Substitutions in a minibinder against a Streptococcus suis leucine-rich repeat protein

The target is a leucine-rich repeat domain-containing protein from Streptococcus suis, possibly just one domain of it.

Target sequence: MPYLSYRVFADSTSLQSVRLPDTLTTIPEEAFKNTGLLSLNLPNSVTHIEREAFANAKISTIDFSTGLETIGGGAFSGNQFEKLELPKSLKELGYSAFSDNKNLTFL

Starting binder sequence: SSPLDQFLTKYFDEIMPFMSTPELADQFGKVAEYFKKLQKSKSKKEFKIIKKKLDKALKDLIKVGKKHGKEDTAKKFAKELAKGAKELQ

Predicted complex (target, then binder):
């Protein structure tokens, strides 16, 4: 089964979209930090997004996994979200997880 | 875009299934981190030091690849990344 590691795709500024495998459970620390990602579909297997995993990308839209339990500190800081609804499965939201999304309102 | 950015973007769909064990994912991540440091090096002295570490990490990627039945893919990635590192000189 595929694994991701710490910062493996960090600074991939040309990476605009990804198709993550359906068996992936954790997005590790800074795995996609400073990428060019525009949108994100999380497979429903993902339960944990670690610290700064998607920080400083260009994400404006996200489909959260239905089983998402934790979003780490700064995980989506510095993105382009405008409206979000957090998944009801969420148990833990880290400090500044959505900071620096200037126009963001939660639904 | 940087040579690592081009590599990771072009080969994303091959890299994901390649990282099929924790050991392969950890070793690939180590290679990527050394390559990022190489791209940020500020002197010829620093470049040479990091290049040696990257070269060792690429050899280790092939060894770990062989251990997990992924030797041909590891060699392909190592060759492409070595080519990219040469472009930085």
């Amino acid at each position: 089964m595929p694994y991701l590691s710490y910062r493996v795709f960090a600074d991939s500024t040309s990476l605009q979209s990804v198709r993550l495998p359906d068996t992936l459970t954790t997005i590790p620390e800074e795995a996609f930090k400073n990428t060019g990602l525009l949108s994100l579909n999380l497979p429903n297997s993902v339960t944990h997004i670690e610290r700064e995993a998607f920080a400083n990308a260009k994400i404006s839209t996200i489909d959260f996994s239905t089983g998402l339990e934790t979003i780490g500190g700064g995980a989506f800081s510095g993105n382009q979200f405008e409206k979000l609804e957090l998944p009801k499965s969420l148990k833990e939201l880290g400090y500044s997880a959505f900071s620096d999304n200037k126009n963001l309102t939660f639904l | 875009s940087s040579p690592l950015d081009q590599f990771l973007t072009k080969y994303f769909d091959e890299i994901m299934p390649f990282m099929s064990t924790p050991e392969l994912a950890d070793q690939f991540g180590k290679v990527a981190e050394y390559f990022k440091k190489l791209q940020k090096s500020k002197s010829k002295k620093e470049f040479k030091i990091i290049k040696k570490k990257l070269d060792k990490a690429l050899k280790d990627l092939i060894k770990v690849g062989k251990k997990h039945g992924k030797e041909d893919t590891a060699k392909k990635f190592a060759k492409e990344l070595a080519k990219g590192a040469k472009e930085l000189q």

All structures and binding effects described here were computed, not measured, so however believable they remain predictions.

1. S20D left the modelled interaction about as strong as that of the starting design, which stayed on as the template (the design each new mutant was built from and compared with). The binder's Ser20 sat in the loop between helices 1 and 2, just brushing the target's Met1, Pro2 and Tyr3. Aspartate did the same, and its negative charge apparently found little there to attract or repel it.

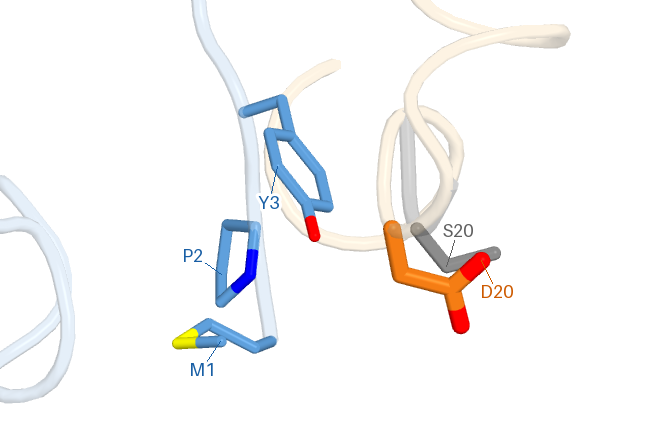
S20D beside the target's Met1, Pro2 and Tyr3, with the old side chain in gray, the new one in orange and target residues in blue. Only one of the repeated predictions is pictured each time, with dashes for its possible hydrogen bonds; the description keeps to bonds found in a majority of the models.

2. With A25L, the modelled interaction became much weaker. Ala25, in binder helix 2, had rested against the target's Tyr3 while its backbone hydrogen bonded to the target's Ser5. The mutant could not be placed reliably on the target, so there were no new contacts to read. A backbone hydrogen bond needs a close approach, and the likely explanation is that leucine was too bulky to allow one. Alanine was kept.

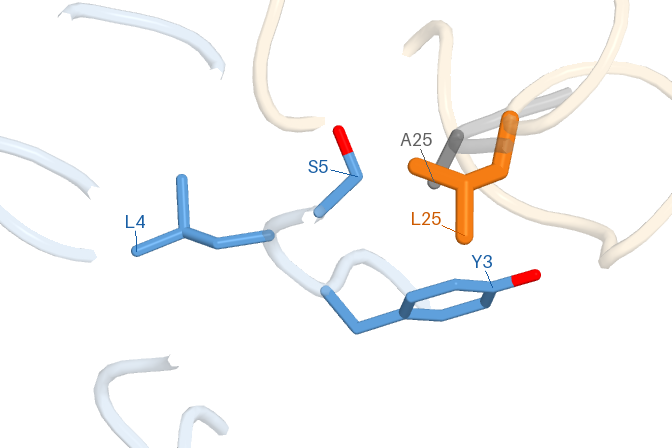
A25L with the target's Tyr3, Leu4 and Ser5.

3. K40R made no real difference to the modelled interaction. Lys40, further along binder helix 2, lay near the target's Arg7, putting two positive charges close together. Arginine preserved that arrangement, so it presumably neither relieved the repulsion nor added anything useful. The template kept its lysine.

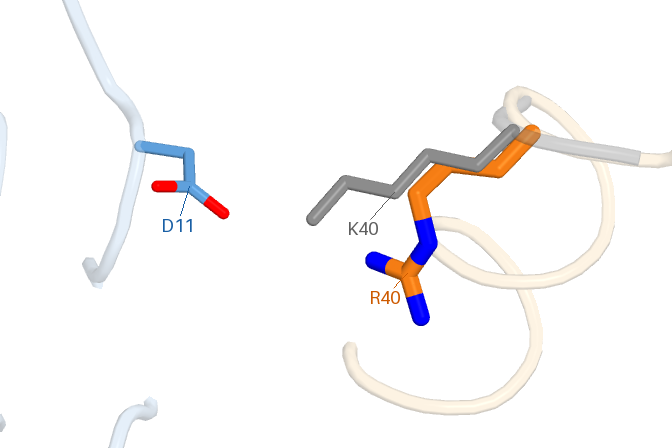
K40R near the target's Asp11.

4. The pair D5N/M19S greatly weakened the modelled interaction and was dropped. Asp5, in binder helix 1, had lain against the target's Ser12 and Ser14 and hydrogen bonded to both the side chains and the backbone of its Thr13 and Ser14. Met19, in the binder's loop, had made a backbone-to-backbone hydrogen bond with the target's Tyr3 and nonpolar contacts with its Tyr3 and Phe9. No dependable binding mode emerged for the mutant. Asparagine swaps a charged hydrogen bond acceptor for a neutral amide, and serine removes most of a hydrophobic side chain, so either or both could have been responsible.

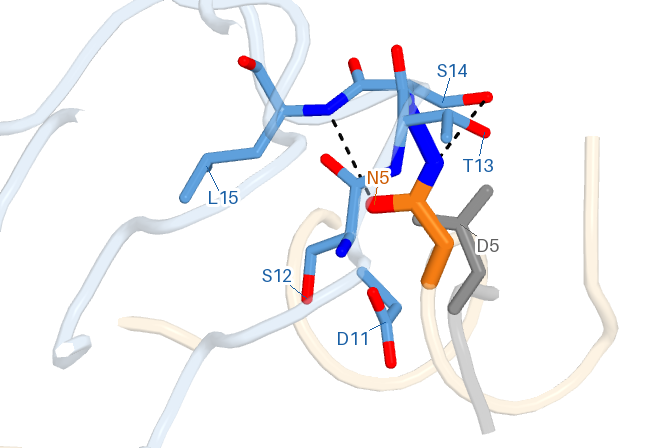
D5N with the target's stretch from Asp11 to Leu15.

5. D5K also gave a much weaker modelled interaction, this time from a single substitution. Again the binder's position on the target was too uncertain to interpret. A short carboxylate is well suited to accepting hydrogen bonds from backbone NH groups and hydroxyls, such as those of the target's Thr13 and Ser14. Lysine is long and positive, and its amino group donates instead. This suggested that binder position 5 needed a compact, charged acceptor, which would fit the previous mutant too. Asp5 stayed.

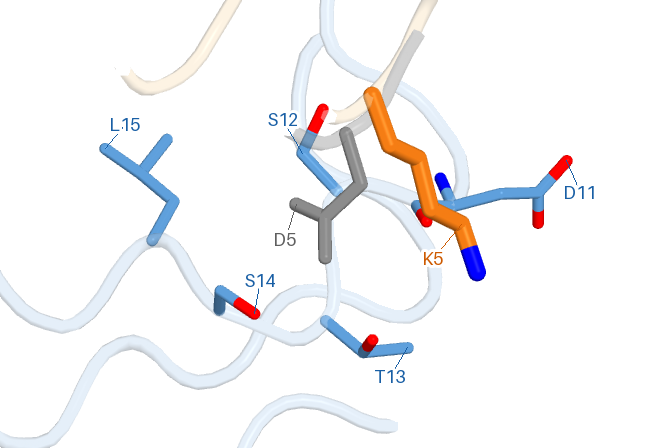
D5K with the target's Asp11, Ser12, Thr13, Ser14 and Leu15.

6. P22K strengthened the modelled interaction, and this mutant became the template. Pro22, at the start of binder helix 2, had leaned on the target's Tyr3, and lysine did likewise, so the contacts did not explain the gain. Lysine's methylene groups can lie along an aromatic ring, and removing proline frees the backbone a little, but either reason is conjecture.

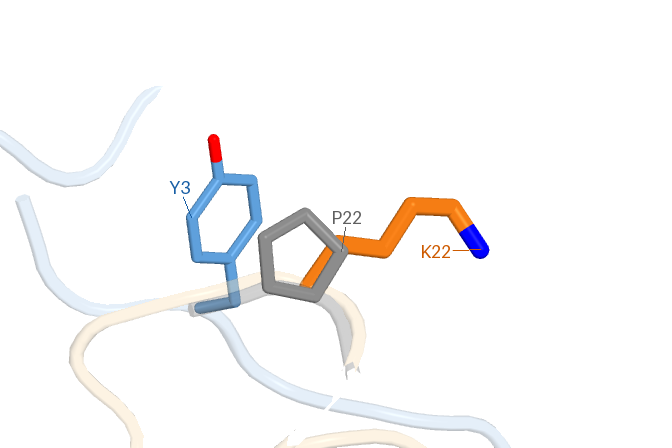
P22K next to the target's Tyr3.

7. The modelled interaction was far weaker with T9Y/D26H. Thr9, in binder helix 1, had been in contact with the target's Ser14, whereas tyrosine only grazed it. In helix 2, Asp26 and its histidine replacement were both at the very edge of the target's Ser5. Meanwhile the binder's Phe12 lost contact with the target's Leu15 and Phe32. One reading is that the large tyrosine, a helical turn from Phe12, shifted helix 1 off its hydrophobic patch, although this mutant could not separate the two substitutions. Neither was kept.

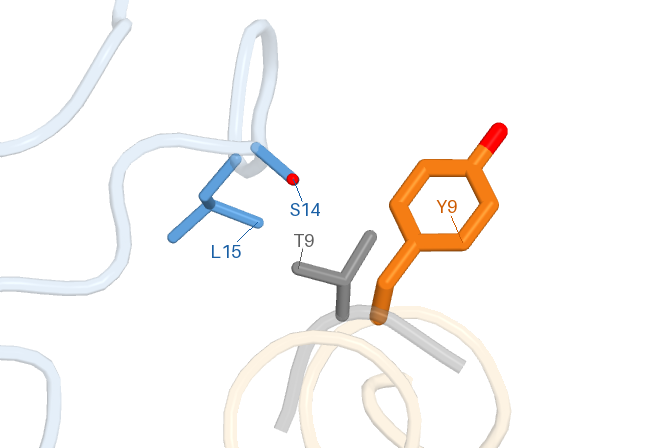
T9Y with the target's Ser14 and Leu15.

8. F12W made the modelled interaction stronger. Phe12, in binder helix 1, had sat among the target's Phe9, Leu15, Val18 and Phe32. Tryptophan retained all of these, reached the target's Arg19 as well, and hydrogen bonded to that residue's backbone. The indole probably suited the site because it offers both a broad nonpolar face and an NH donor, which phenylalanine lacks. Nearby, the binder's Asp5 traded a hydrogen bond with the target's Thr13 for one with its Ser12. Trp12 joined Lys22 in the template.

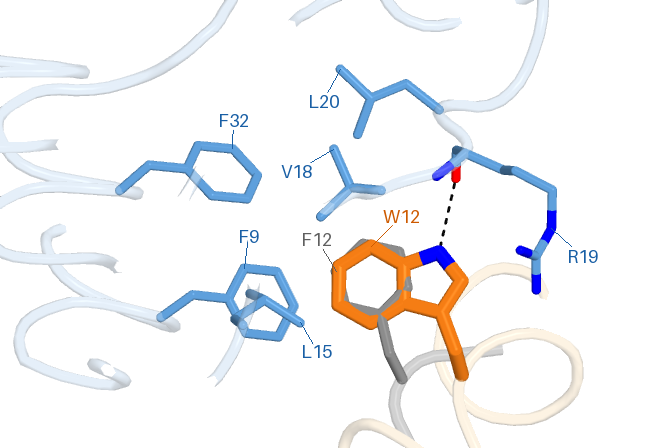
F12W among the target's Phe9, Leu15, Val18, Arg19, Leu20 and Phe32.

9. M16E/K36L sharply weakened the modelled interaction. Met16, in binder helix 1, had nestled against the target's Leu4, Phe9 and Pro21. Lys36, in helix 2, had hydrogen bonded to the backbone of the target's Arg7 and Ala10, despite the nearby positive charge of Arg7. The mutant had no trustworthy placement on the target. Each substitution looked like a chemical mismatch, since glutamate brought charge to a hydrophobic patch and a leucine side chain cannot donate to backbone carbonyls. Their shares of the loss were unknown, and both were discarded.

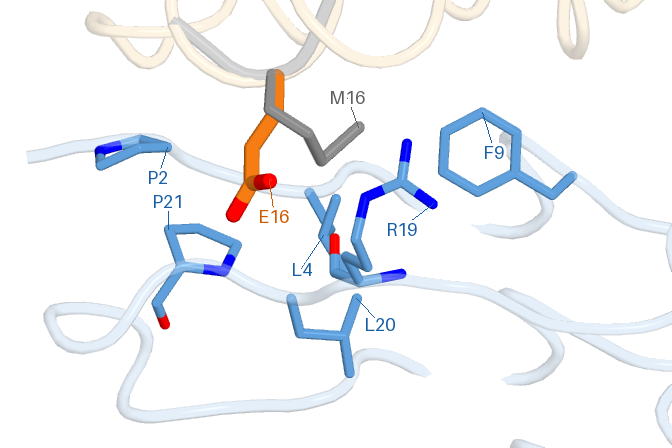
M16E, with the mutant laid onto the earlier design's pose, near the target's Pro2, Leu4, Phe9, Arg19, Leu20 and Pro21.

10. After W12L, the modelled interaction was much weaker. Leucine in binder helix 1 still reached the target's Phe9 and Val18, but gave up its Leu15, Arg19 and Phe32, along with the backbone hydrogen bond. The binder's Asp13 also lost a salt bridge to the target's Arg19, and its Asp5 lost hydrogen bonds to the target's Ser12 and Thr13 backbone. New contacts from the binder's Thr9 to the target's Ser14 and Leu15, and from its Glu33 to the target's Arg7, did not compensate. The order of tryptophan, then phenylalanine, then leucine suggested that this site rewarded a large aromatic ring, and that hydrophobicity alone was not enough. Trp12 remained.

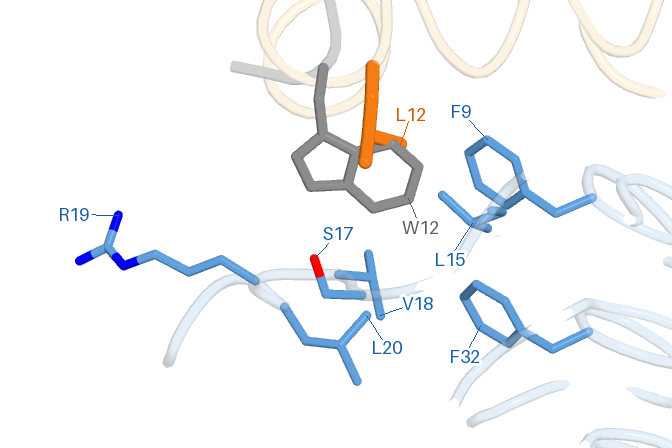
W12L with the target's Phe9, Leu15, Ser17, Val18, Arg19, Leu20 and Phe32.

11. A32I/E33Y, both in binder helix 2, gave a weaker modelled interaction. Isoleucine made firm contact with the target's Val8, which Ala32 had hardly reached, and the binder's Lys36 gained a hydrogen bond to the Val8 backbone. However, Glu33 had formed a salt bridge with the target's Arg7, and tyrosine found no lasting partner. Losing that charge pair may have outweighed the extra packing, but neither substitution was tested alone. The template was unchanged.

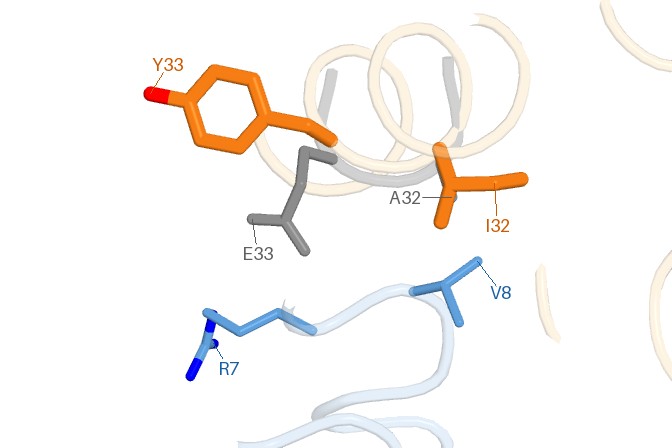
A32I/E33Y beside the target's Arg7 and Val8.

12. L8F/K36R yielded a stronger modelled interaction, and both substitutions went into the template. In binder helix 1, phenylalanine took over leucine's contact with the target's Phe9, now as one aromatic ring against another. In helix 2, arginine kept lysine's hydrogen bonds to the backbone of the target's Arg7 and Ala10, added one to the backbone of its Val8, and lay against its Ala10 and Asp11. A guanidinium group can donate to several carbonyls at once, which may have offset its continued closeness to the positive Arg7. The visible gains were at position 36, but Phe8 could have contributed too.

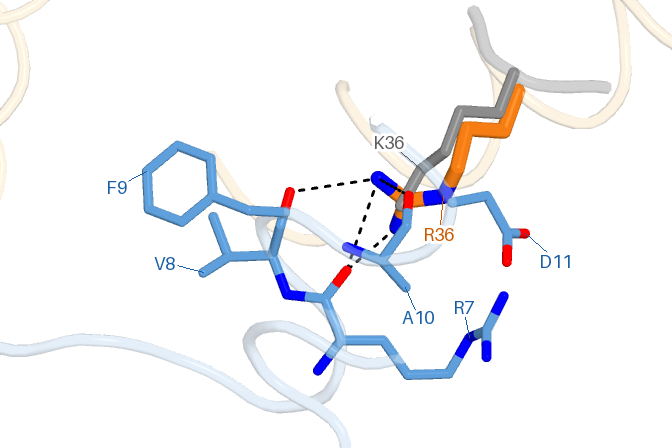
K36R with the target's loop from Arg7 to Asp11.

13. D13I weakened the modelled interaction considerably. Asp13, in binder helix 1, had been paired with the target's Arg19 in a salt bridge, while isoleucine made no persistent contact. The neighbouring binder residue Trp12 now lay against Arg19, but lost its hydrogen bond to that residue's backbone and its contact with the target's Phe9. The binder's Asp5 also lost its bond to the target's Ser12. Added contacts from the binder's Met19 and Glu33, to the target's Val8 and Arg7 respectively, did not make up the difference. The salt bridge probably helped seat helix 1 as a whole, and Asp13 was retained.

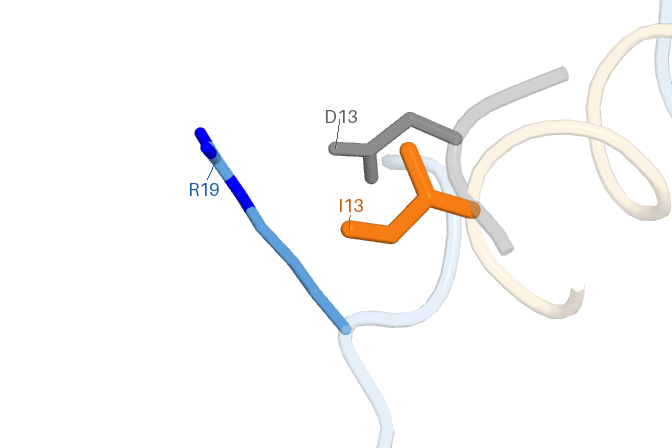
D13I next to the target's Arg19.

14. With I15L, the modelled interaction was essentially unchanged. In the template, Ile15 of binder helix 1 only skimmed the target's Phe9, and leucine met it more fully. That ring already had other hydrophobic binder residues around it, which may be why the closer contact added so little. The substitution was not carried forward.

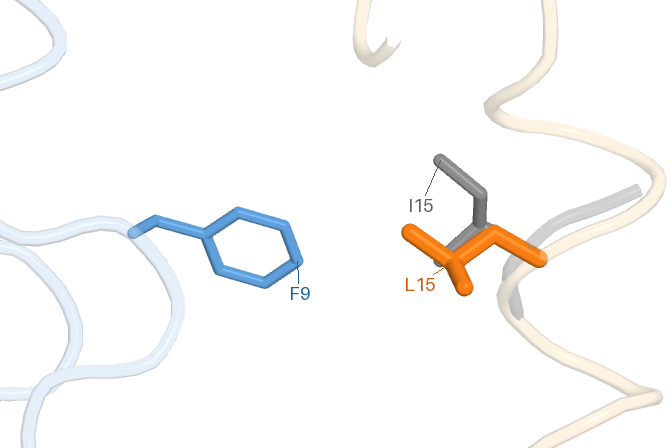
I15L beside the target's Phe9.

15. S20D, tried again on the current template, once more left the modelled interaction about level. Like serine, aspartate in the binder's loop made only glancing contact with the target's Met1, Pro2 and Tyr3. The substitutions adopted since mutant 1 had evidently given it no new role, and Ser20 stayed.

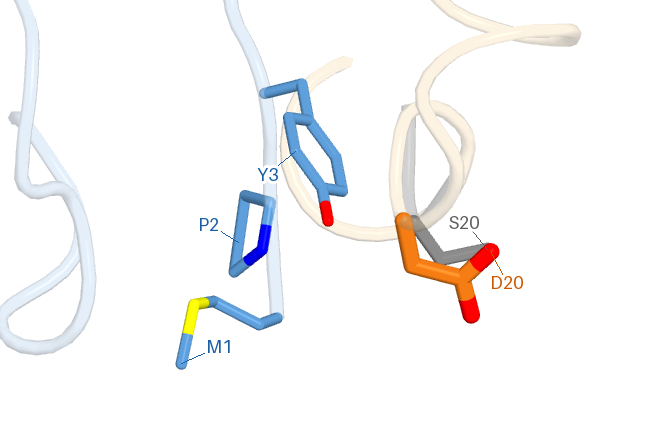
S20D with the target's Met1, Pro2 and Tyr3.

16. S20R had no appreciable effect on the modelled interaction either. Arginine remained on the fringe of the same target residues. Since neutral, negative and positive side chains fared alike, this binder loop position was probably facing mostly solvent. The template again kept serine.

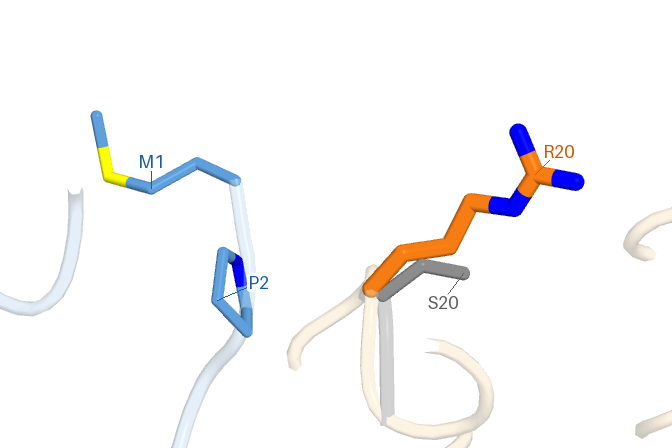
S20R near the target's Met1 and Pro2.

17. D26W made the modelled interaction neither clearly stronger nor weaker, and was not adopted. Despite its size, tryptophan in binder helix 2 scarcely reached the target's Ser5, just as aspartate had. This tolerance made T9Y the likelier cause of the loss in mutant 7, although histidine differs from tryptophan and the template had changed in between.

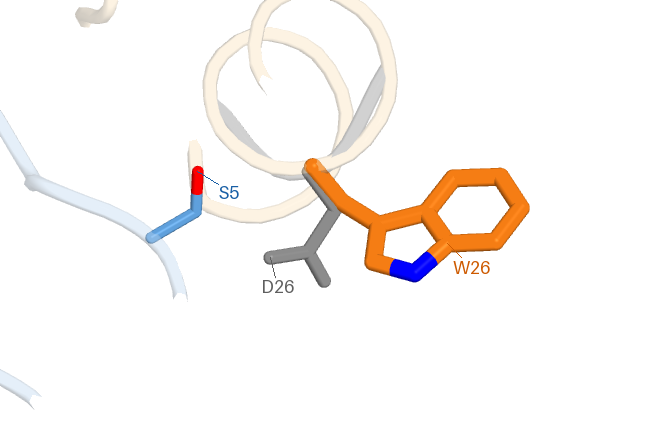
D26W near the target's Ser5.

The best design overall was mutant 12, carrying L8F/F12W/P22K/K36R. Its modelled interaction was much stronger than that of the starting design, and its interface was predicted with confidence.

Final binder sequence: SSPLDQFFTKYWDEIMPFMSTKELADQFGKVAEYFRKLQKSKSKKEFKIIKKKLDKALKDLIKVGKKHGKEDTAKKFAKELAKGAKELQ

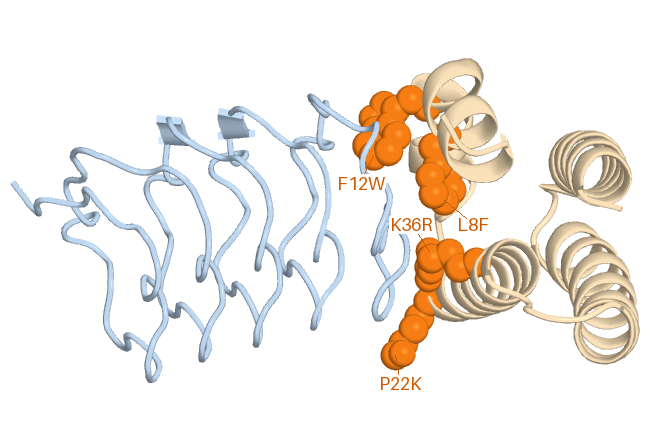
The whole final complex, with the target in pale blue, the binder in pale orange and the side chains that differ from the start as orange spheres.

For this target, the predictions favored a hydrophobic face on binder helix 1, held by polar contacts. At binder position 12 they preferred tryptophan, covering the target's Phe9, Leu15 and Val18 and hydrogen bonding to its Arg19 backbone. Phe8 and Met16 of the binder supplied further nonpolar contact around the target's Phe9. Aspartate was favored at binder position 5, for the target's Ser12 to Ser14 loop, and at 13, for its Arg19.

In the binder's loop and helix 2, the modelled interface relied on close approach: the backbone of Met19 bonded to the target's Tyr3, Lys22 and a small Ala25 lay against that ring, and Phe28 met the target's Val8. Further along, the predictions were consistent with an acid at binder position 33 for the target's Arg7, and a long donor such as arginine at 36 for the backbone of that loop. The binder's Lys40 paired with the target's Asp11 in the final model.

The clearest things to avoid, as predicted by single substitutions, were lysine at binder position 5, a smaller aliphatic residue at 12, loss of the acid at 13 and extra bulk at 25. Paired substitutions also cast doubt on a large ring at 9, a charge at 16, serine at 19, tyrosine at 33 and leucine at 36. The single substitutions tried at 15, 20, 26 and 40 made little difference to predicted binding.